Side-chain preferences of a minibinder against a Chloroflexota epimerase/dehydratase protein

The surface covered by the binder is largely helical, with a band of hydrophobic side chains bordered by charged residues and a short loop. It belongs to an NAD-dependent epimerase/dehydratase domain-containing protein from Chloroflexota, and the sequence may represent a single domain. Every structure and binding effect described here is computed, not measured.

Target sequence: MRIFCTNSSSPLIQATEQWLNKIHSVKTVKNFFSSENESKTLMQGTDVFIHSLSEDPDMEDQTKLDEAIRQTYALLSTCVEMGVKRFIFLGTLDTFKAYDPDYIIDEMWKPKPTAEINVLTSHMSEFICKEFGREHKIDVRVLRLGEVCWEESSNSDSPLFIVDALQAIQRTVETDLISPDYIRYVPNTWNVFHIQSVVPNMRFKIIKAEDELGFSPQRLDL

Starting binder, 90 residues: MSDESRHFTFSLGGVTLELEVTDEGVIMRPPANSDDDDEVELLRDQVEYLNRVSGDSPAPPRDDDDDDLEISLDTLVRLILLFYEALNRR

From the binder's first strand, F8 lies across target D61, Q62, L65, I117 and L120, while R6 pairs with target D61. The binder's second helix lays L73, V77, L81 and Y84 along a track running from target L120 and M124, past F127 and I128, to I69 and Y73. All mutations are in the binder, and each mutant is built on and compared with the template, the best design so far.

(1) The E4D/R6E/F8I/L81M mutant is predicted to grip the target far more loosely than the starting design. No reliable pose emerges, so only the old contacts can guide interpretation. R6E puts an acid where the binder had a salt bridge to target D61, and F8I removes a broadly engaged ring. Either could be costly, as could disturbing L81 beside target I128.

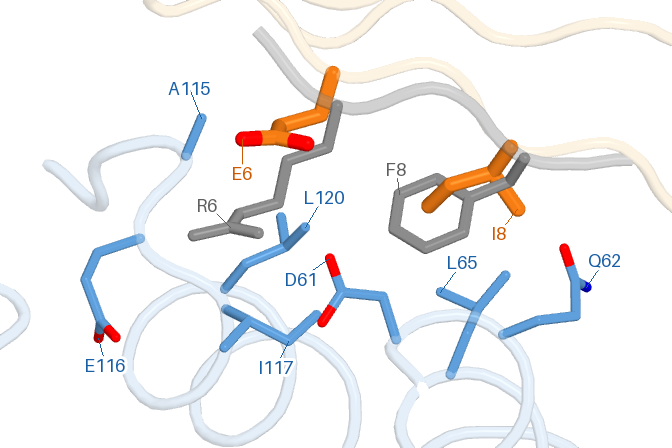
F8I and R6E laid onto the earlier pose near target D61, L65, I117 and L120, with old side chains gray, new ones orange and target residues blue. These views use one predicted model apiece and draw its polar contacts as dashes; the text follows the consensus of the predictions, so the two can differ.

(2) With D23P/V26E/E85R, modelled binding is much weaker than the template's, and the binder has no dependable placement. Proline cannot reproduce the hydrogen bond from D23 to the backbone of target A115. Binder V26 has no stable target contact, so a charge there might act through the fold. E85R removes an acid near target E135, but any benefit is hidden.

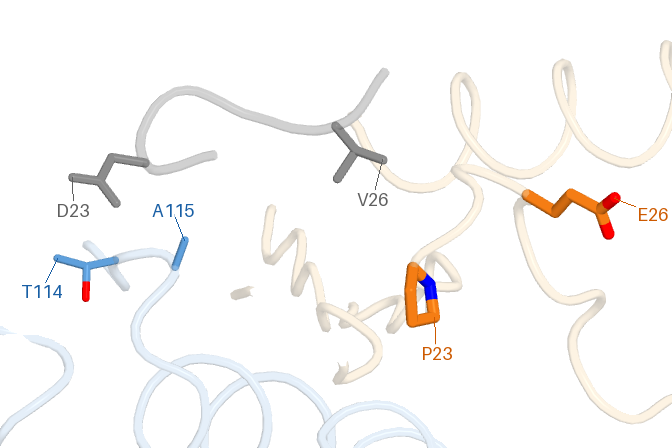
D23P and V26E laid onto the earlier pose, with target T114 and A115.

(3) The T9V/E85R/N88D mutant is expected to associate more readily and becomes the template. Where binder E85 faced the like charge of target E135, R85 forms a salt bridge and rests against target Y73, although it also approaches target K137. Binder D88 keeps the hydrogen bond to Y73 and adds packing against it. V9 preserves a backbone hydrogen bond to target Q62, while V77 loses contact with target I128. Turning repulsion into attraction is a plausible source of the gain, though it is not tested alone.

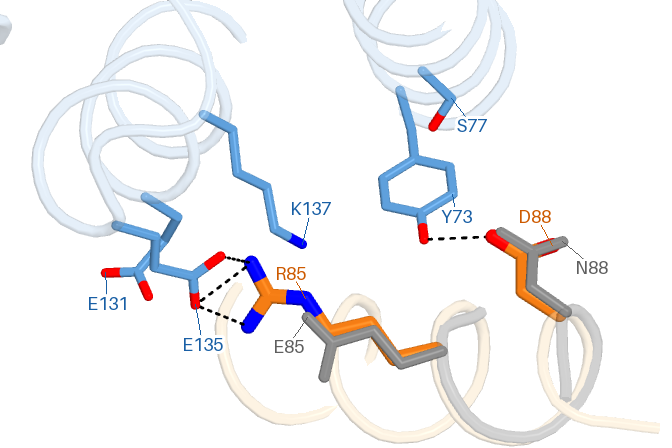
E85R and N88D with target Y73, E131, E135 and K137.

(4) V26E/R78K loosens the predicted grip drastically, leaving no trustworthy pose. Binder R78 lies against target F127, and lysine keeps its charge but lacks the flat guanidinium group that suits an aromatic ring. V26E is shared with mutant 2, which also lost its pose, so damage to the binder's third strand is another possible explanation.

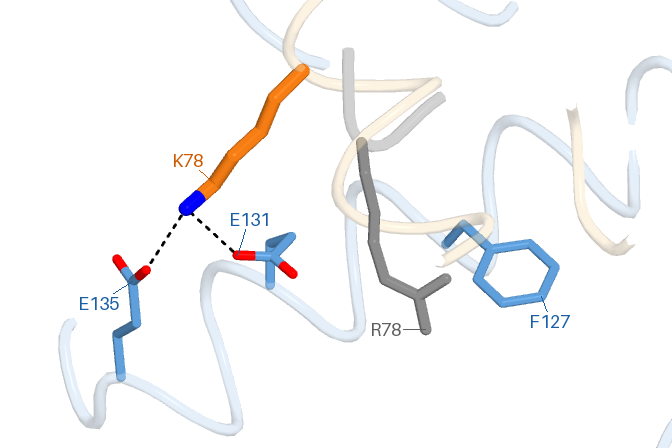
R78K with target F127, E131 and E135.

(5) E4G/F8M/L76Y/Y84R is computed to bind far more weakly than the template, with no settled pose. Two well-engaged binder rings disappear together: F8, and Y84, which covers target I69, R70 and Y73. Arginine at 84 would also bring a positive charge toward R70. Glycine gives up binder E4's hydrogen bond to the target E116 backbone, and tyrosine adds bulk where L76 only grazes target M124.

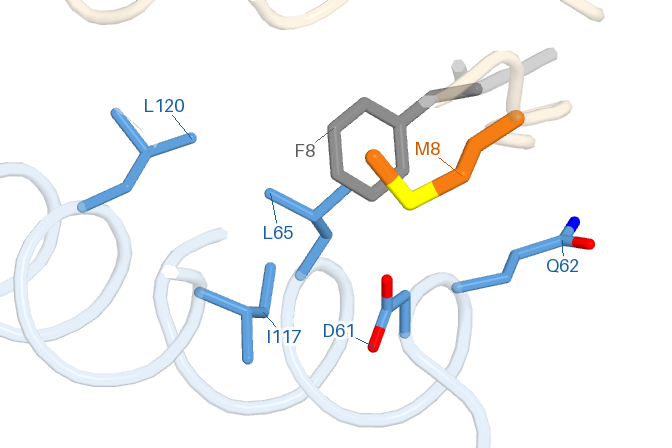
F8M with target D61, Q62, L65, I117 and L120.

(6) Predicted association is much poorer for F8Q/V21F/R85K/D88K, and the pose is again uncertain. Glutamine puts a polar amide against the hydrophobic patch of target L65, I117 and L120, while phenylalanine may crowd the place where binder V21 meets L120. The two lysines also replace both residues newly fitted against target Y73.

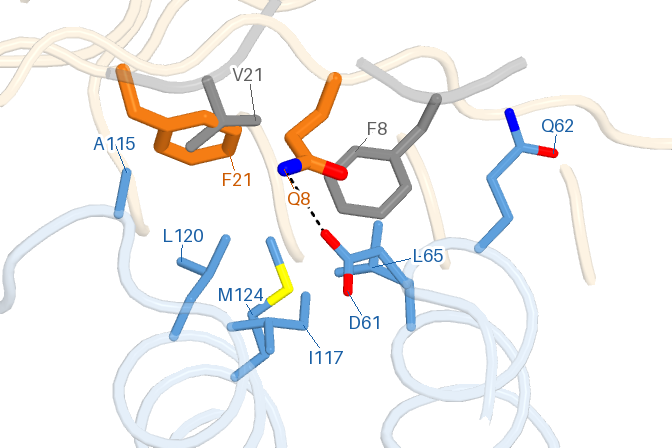
F8Q and V21F with target L65, I117, L120 and M124.

(7) The modelled grip of F10R/D56M/L73H/L81Y is far looser than the template's, and no convincing complex forms. Three hydrophobic binder residues become more polar: F10 against target L65, L73 against target L120, H123 and M124, and L81 against target Y73, I128 and E131. Burying those polar groups is probably unfavorable. Binder D56 has no lasting contact to lose.

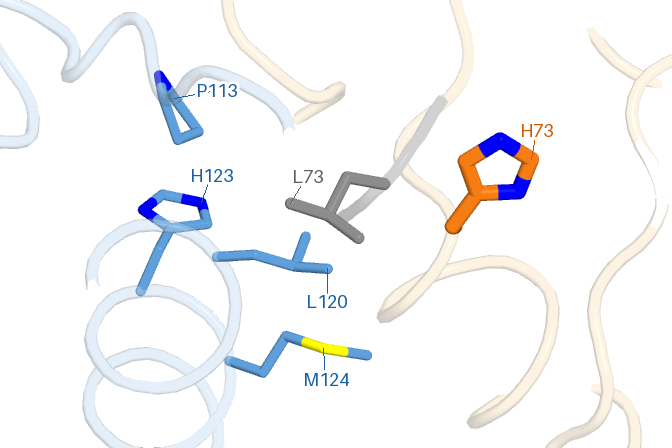
L73H laid onto the earlier pose, with target L120, H123 and M124.

(8) L73W/Y84I/D88F is predicted to bind much more weakly, without a reliable pose. All three new side chains are hydrophobic, which suggests that fit matters as well as oiliness. Tryptophan may be too large for the site between target L120 and M124, isoleucine has less reach than binder Y84, and phenylalanine cannot make D88's hydrogen bond to target Y73.

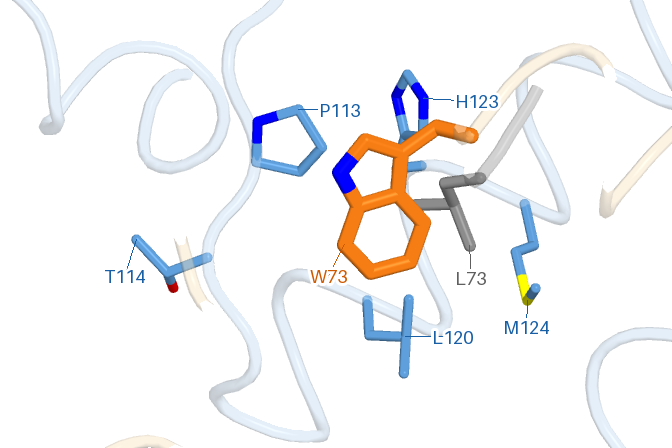
L73W with target P113, L120, H123 and M124.

(9) The F8R/L81V mutant is expected to associate far less readily and cannot be placed with confidence. Arginine might reach target D61, but would carry charge into the patch that binder F8 covers. Valine shortens the side chain bridging target Y73 and I128. Isoleucine, methionine, glutamine and arginine at position 8 have each accompanied a lost pose, although always alongside other mutations.

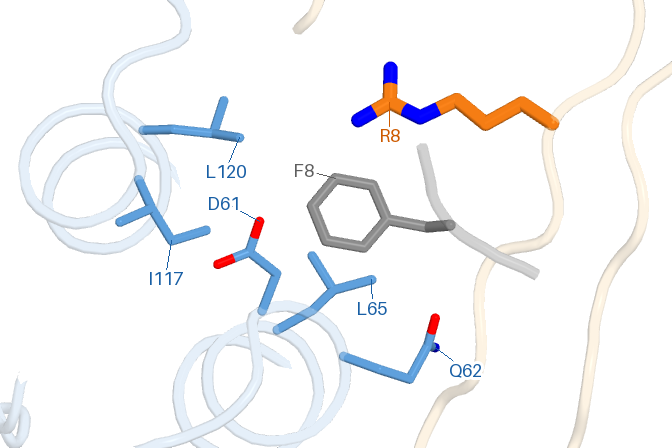
F8R laid onto the earlier pose, with target D61, Q62, L65, I117 and L120.

(10) L12A/D23P/L81I has a looser predicted grip than the template. Binder I81 still touches target I128 and E131 but misses Y73, and P23 gives up the contacts with target T114 and A115. Position 12 makes no stable contact in either form. Elsewhere in the binder, F10 leaves target L65 and D88 stops packing against Y73. V77 regains target I128 and R78 pairs with E131, apparently without making up the loss.

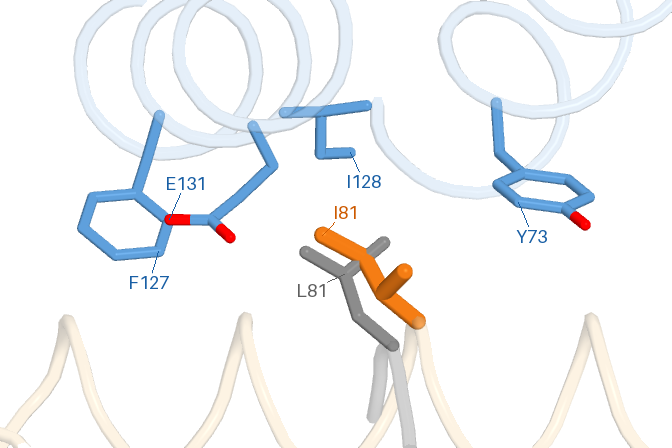
L81I with target Y73, F127, I128 and E131.

(11) R6K/D23S/L73I/L87E is computed to bind more strongly and is carried forward as the template. Binder L87 has no persistent contact, whereas E87 forms a salt bridge with target R70. K6 keeps the pairing with target D61 but loses I117, and both K6 and S23 give up hydrogen bonds to the target A115 backbone. I73 retains target L120 and M124 while releasing H123, and binder L76 now settles against M124. The new charge pair and the repacking may outweigh the lost hydrogen bonds.

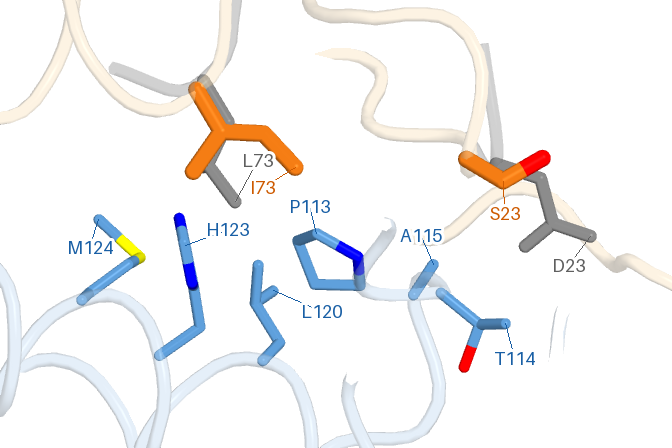
L73I and D23S with target T114, A115, L120, H123 and M124.

(12) E24D/P31R is predicted to associate more readily still and becomes the template. Neither binder position, one in a loop and the other in the third strand, contacts the target consistently before or after mutation. The contacts do not explain this gain.

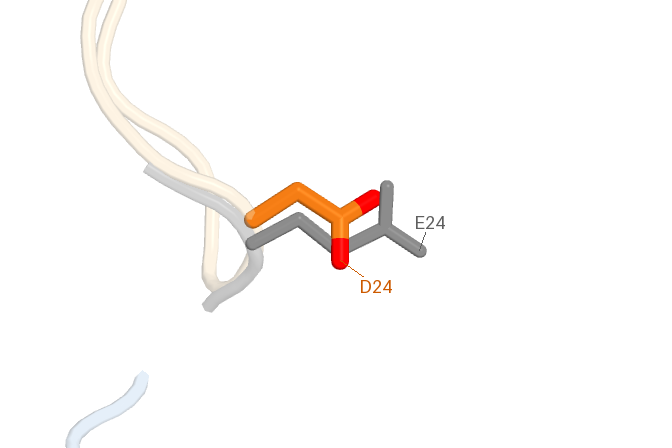
E24D, with no target residue close enough to be drawn.

(13) With L12A/S23P, the modelled grip is looser than the template's. Binder S23 by now only brushes the target loop, P23 does little more than skim target P113, and position 12 stays off the interface. The losses appear elsewhere: binder F10 leaves target L65, and I73 and L76 leave target M124. A smaller side chain at 12 or a stiffer loop may shift the binder's packing, but as in mutant 10 the two cannot be separated.

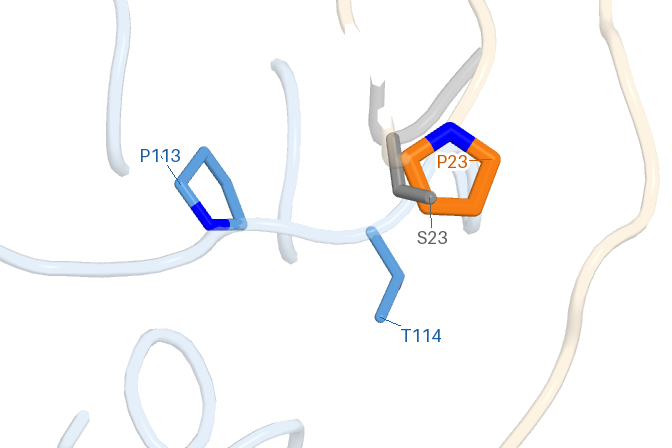
S23P with target P113 and T114.

(14) K6D/V9A/V21P is expected to bind far more weakly. Binder D6 loses the salt bridge to target D61, consistent with a preference for positive charge there. P21 touches target A115 instead of L120, and proline may also distort the second strand. A9 keeps its backbone hydrogen bond to target Q62, but binder F8 loses Q62 and L76 loses target M124.

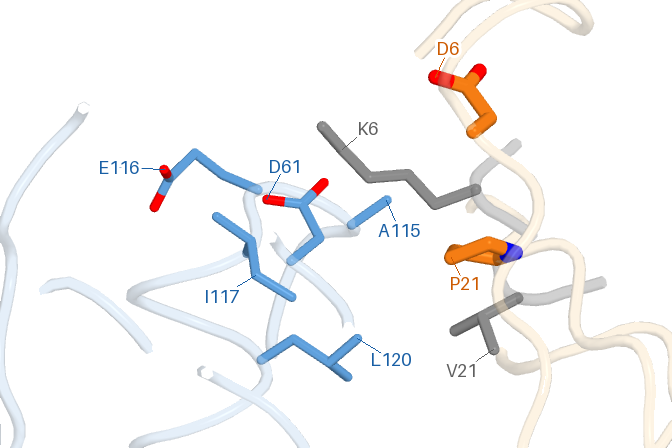
K6D and V21P with target D61, A115, I117 and L120.

(15) F10W/L81R/Y84F shows much poorer predicted association, despite new contacts. Binder W10 extends from target L65 to D66 and I69, F84 keeps the tyrosine's neighbors, and R81 forms salt bridges with target E131 and E135. However, R81 abandons target I128, and binder D88 no longer lies against target Y73. The salt bridges may not repay the cost of bringing a charge into a site that suits leucine, though the other two mutations could contribute.

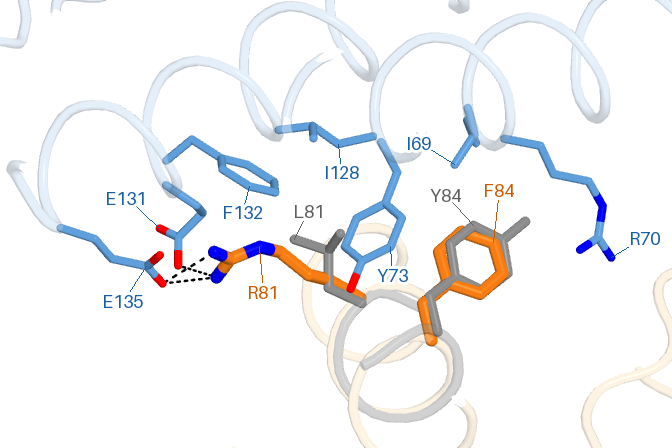
L81R and Y84F with target I69, R70, Y73, I128, E131 and E135.

(16) The computed grip of E4R/D74P/Y84I is far looser, and the template stands. Binder I84 reaches only target Y73, leaving I69 and R70. P74 stays against target F127 but loses the hydrogen bond to H123, while R4 has no stable contact. Binder I73 also slips off target L120 and R78 off F127. New contacts from binder F10 and S11 to target D66 and R70, respectively, evidently do not compensate.

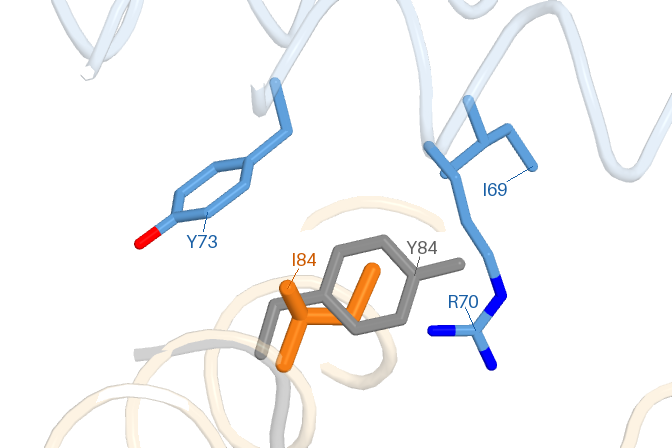
Y84I with target I69, R70 and Y73.

The best design is mutant 12, which accumulates T9V/E85R/N88D, R6K/D23S/L73I/L87E and E24D/P31R. It is predicted to bind far better than the start, with a confidently modelled interface.

Final binder: MSDESKHFVFSLGGVTLELEVTSDGVIMRPRANSDDDDEVELLRDQVEYLNRVSGDSPAPPRDDDDDDLEISIDTLVRLILLFYRAEDRR

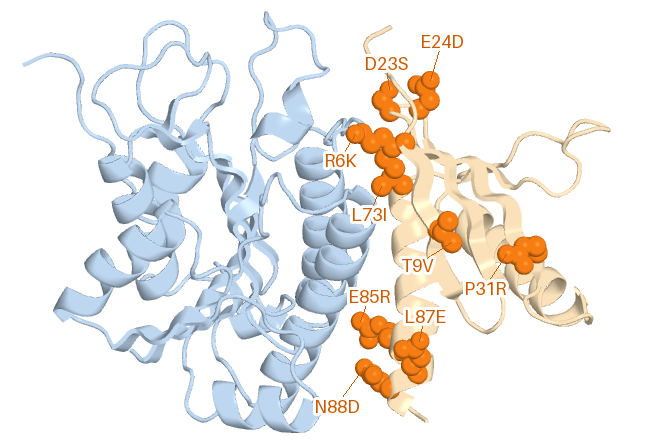
The final complex, with the target pale blue, the binder pale orange and side chains that differ from the start as orange spheres.

Because mutations always come in groups, the preferences at single positions remain inferences. The predictions favor a hydrophobic core of closely fitting side chains. On the binder's strands, this means phenylalanine at 8 over target L65, I117 and L120, supported by F10 and V21. On its helix, it means isoleucine or leucine at 73 with L76 and V77 around target M124, leucine at 81 between target Y73 and I128, and tyrosine at 84 across target I69, R70 and Y73.

At the rim, the predictions favor complementary charges: a basic residue at binder 6 for target D61, arginine at 85 for target E135, and glutamate at 87 for target R70. Binder D74 and D88 supply hydrogen bonds to target H123 and Y73, respectively, and R78 covers target F127. The predictions argue against replacing F8 or L81, placing bulky rings at 73 or shortening 84. They likewise disfavor acids at 6 or 26, alanine at 12, and proline at 21, 23 or 74.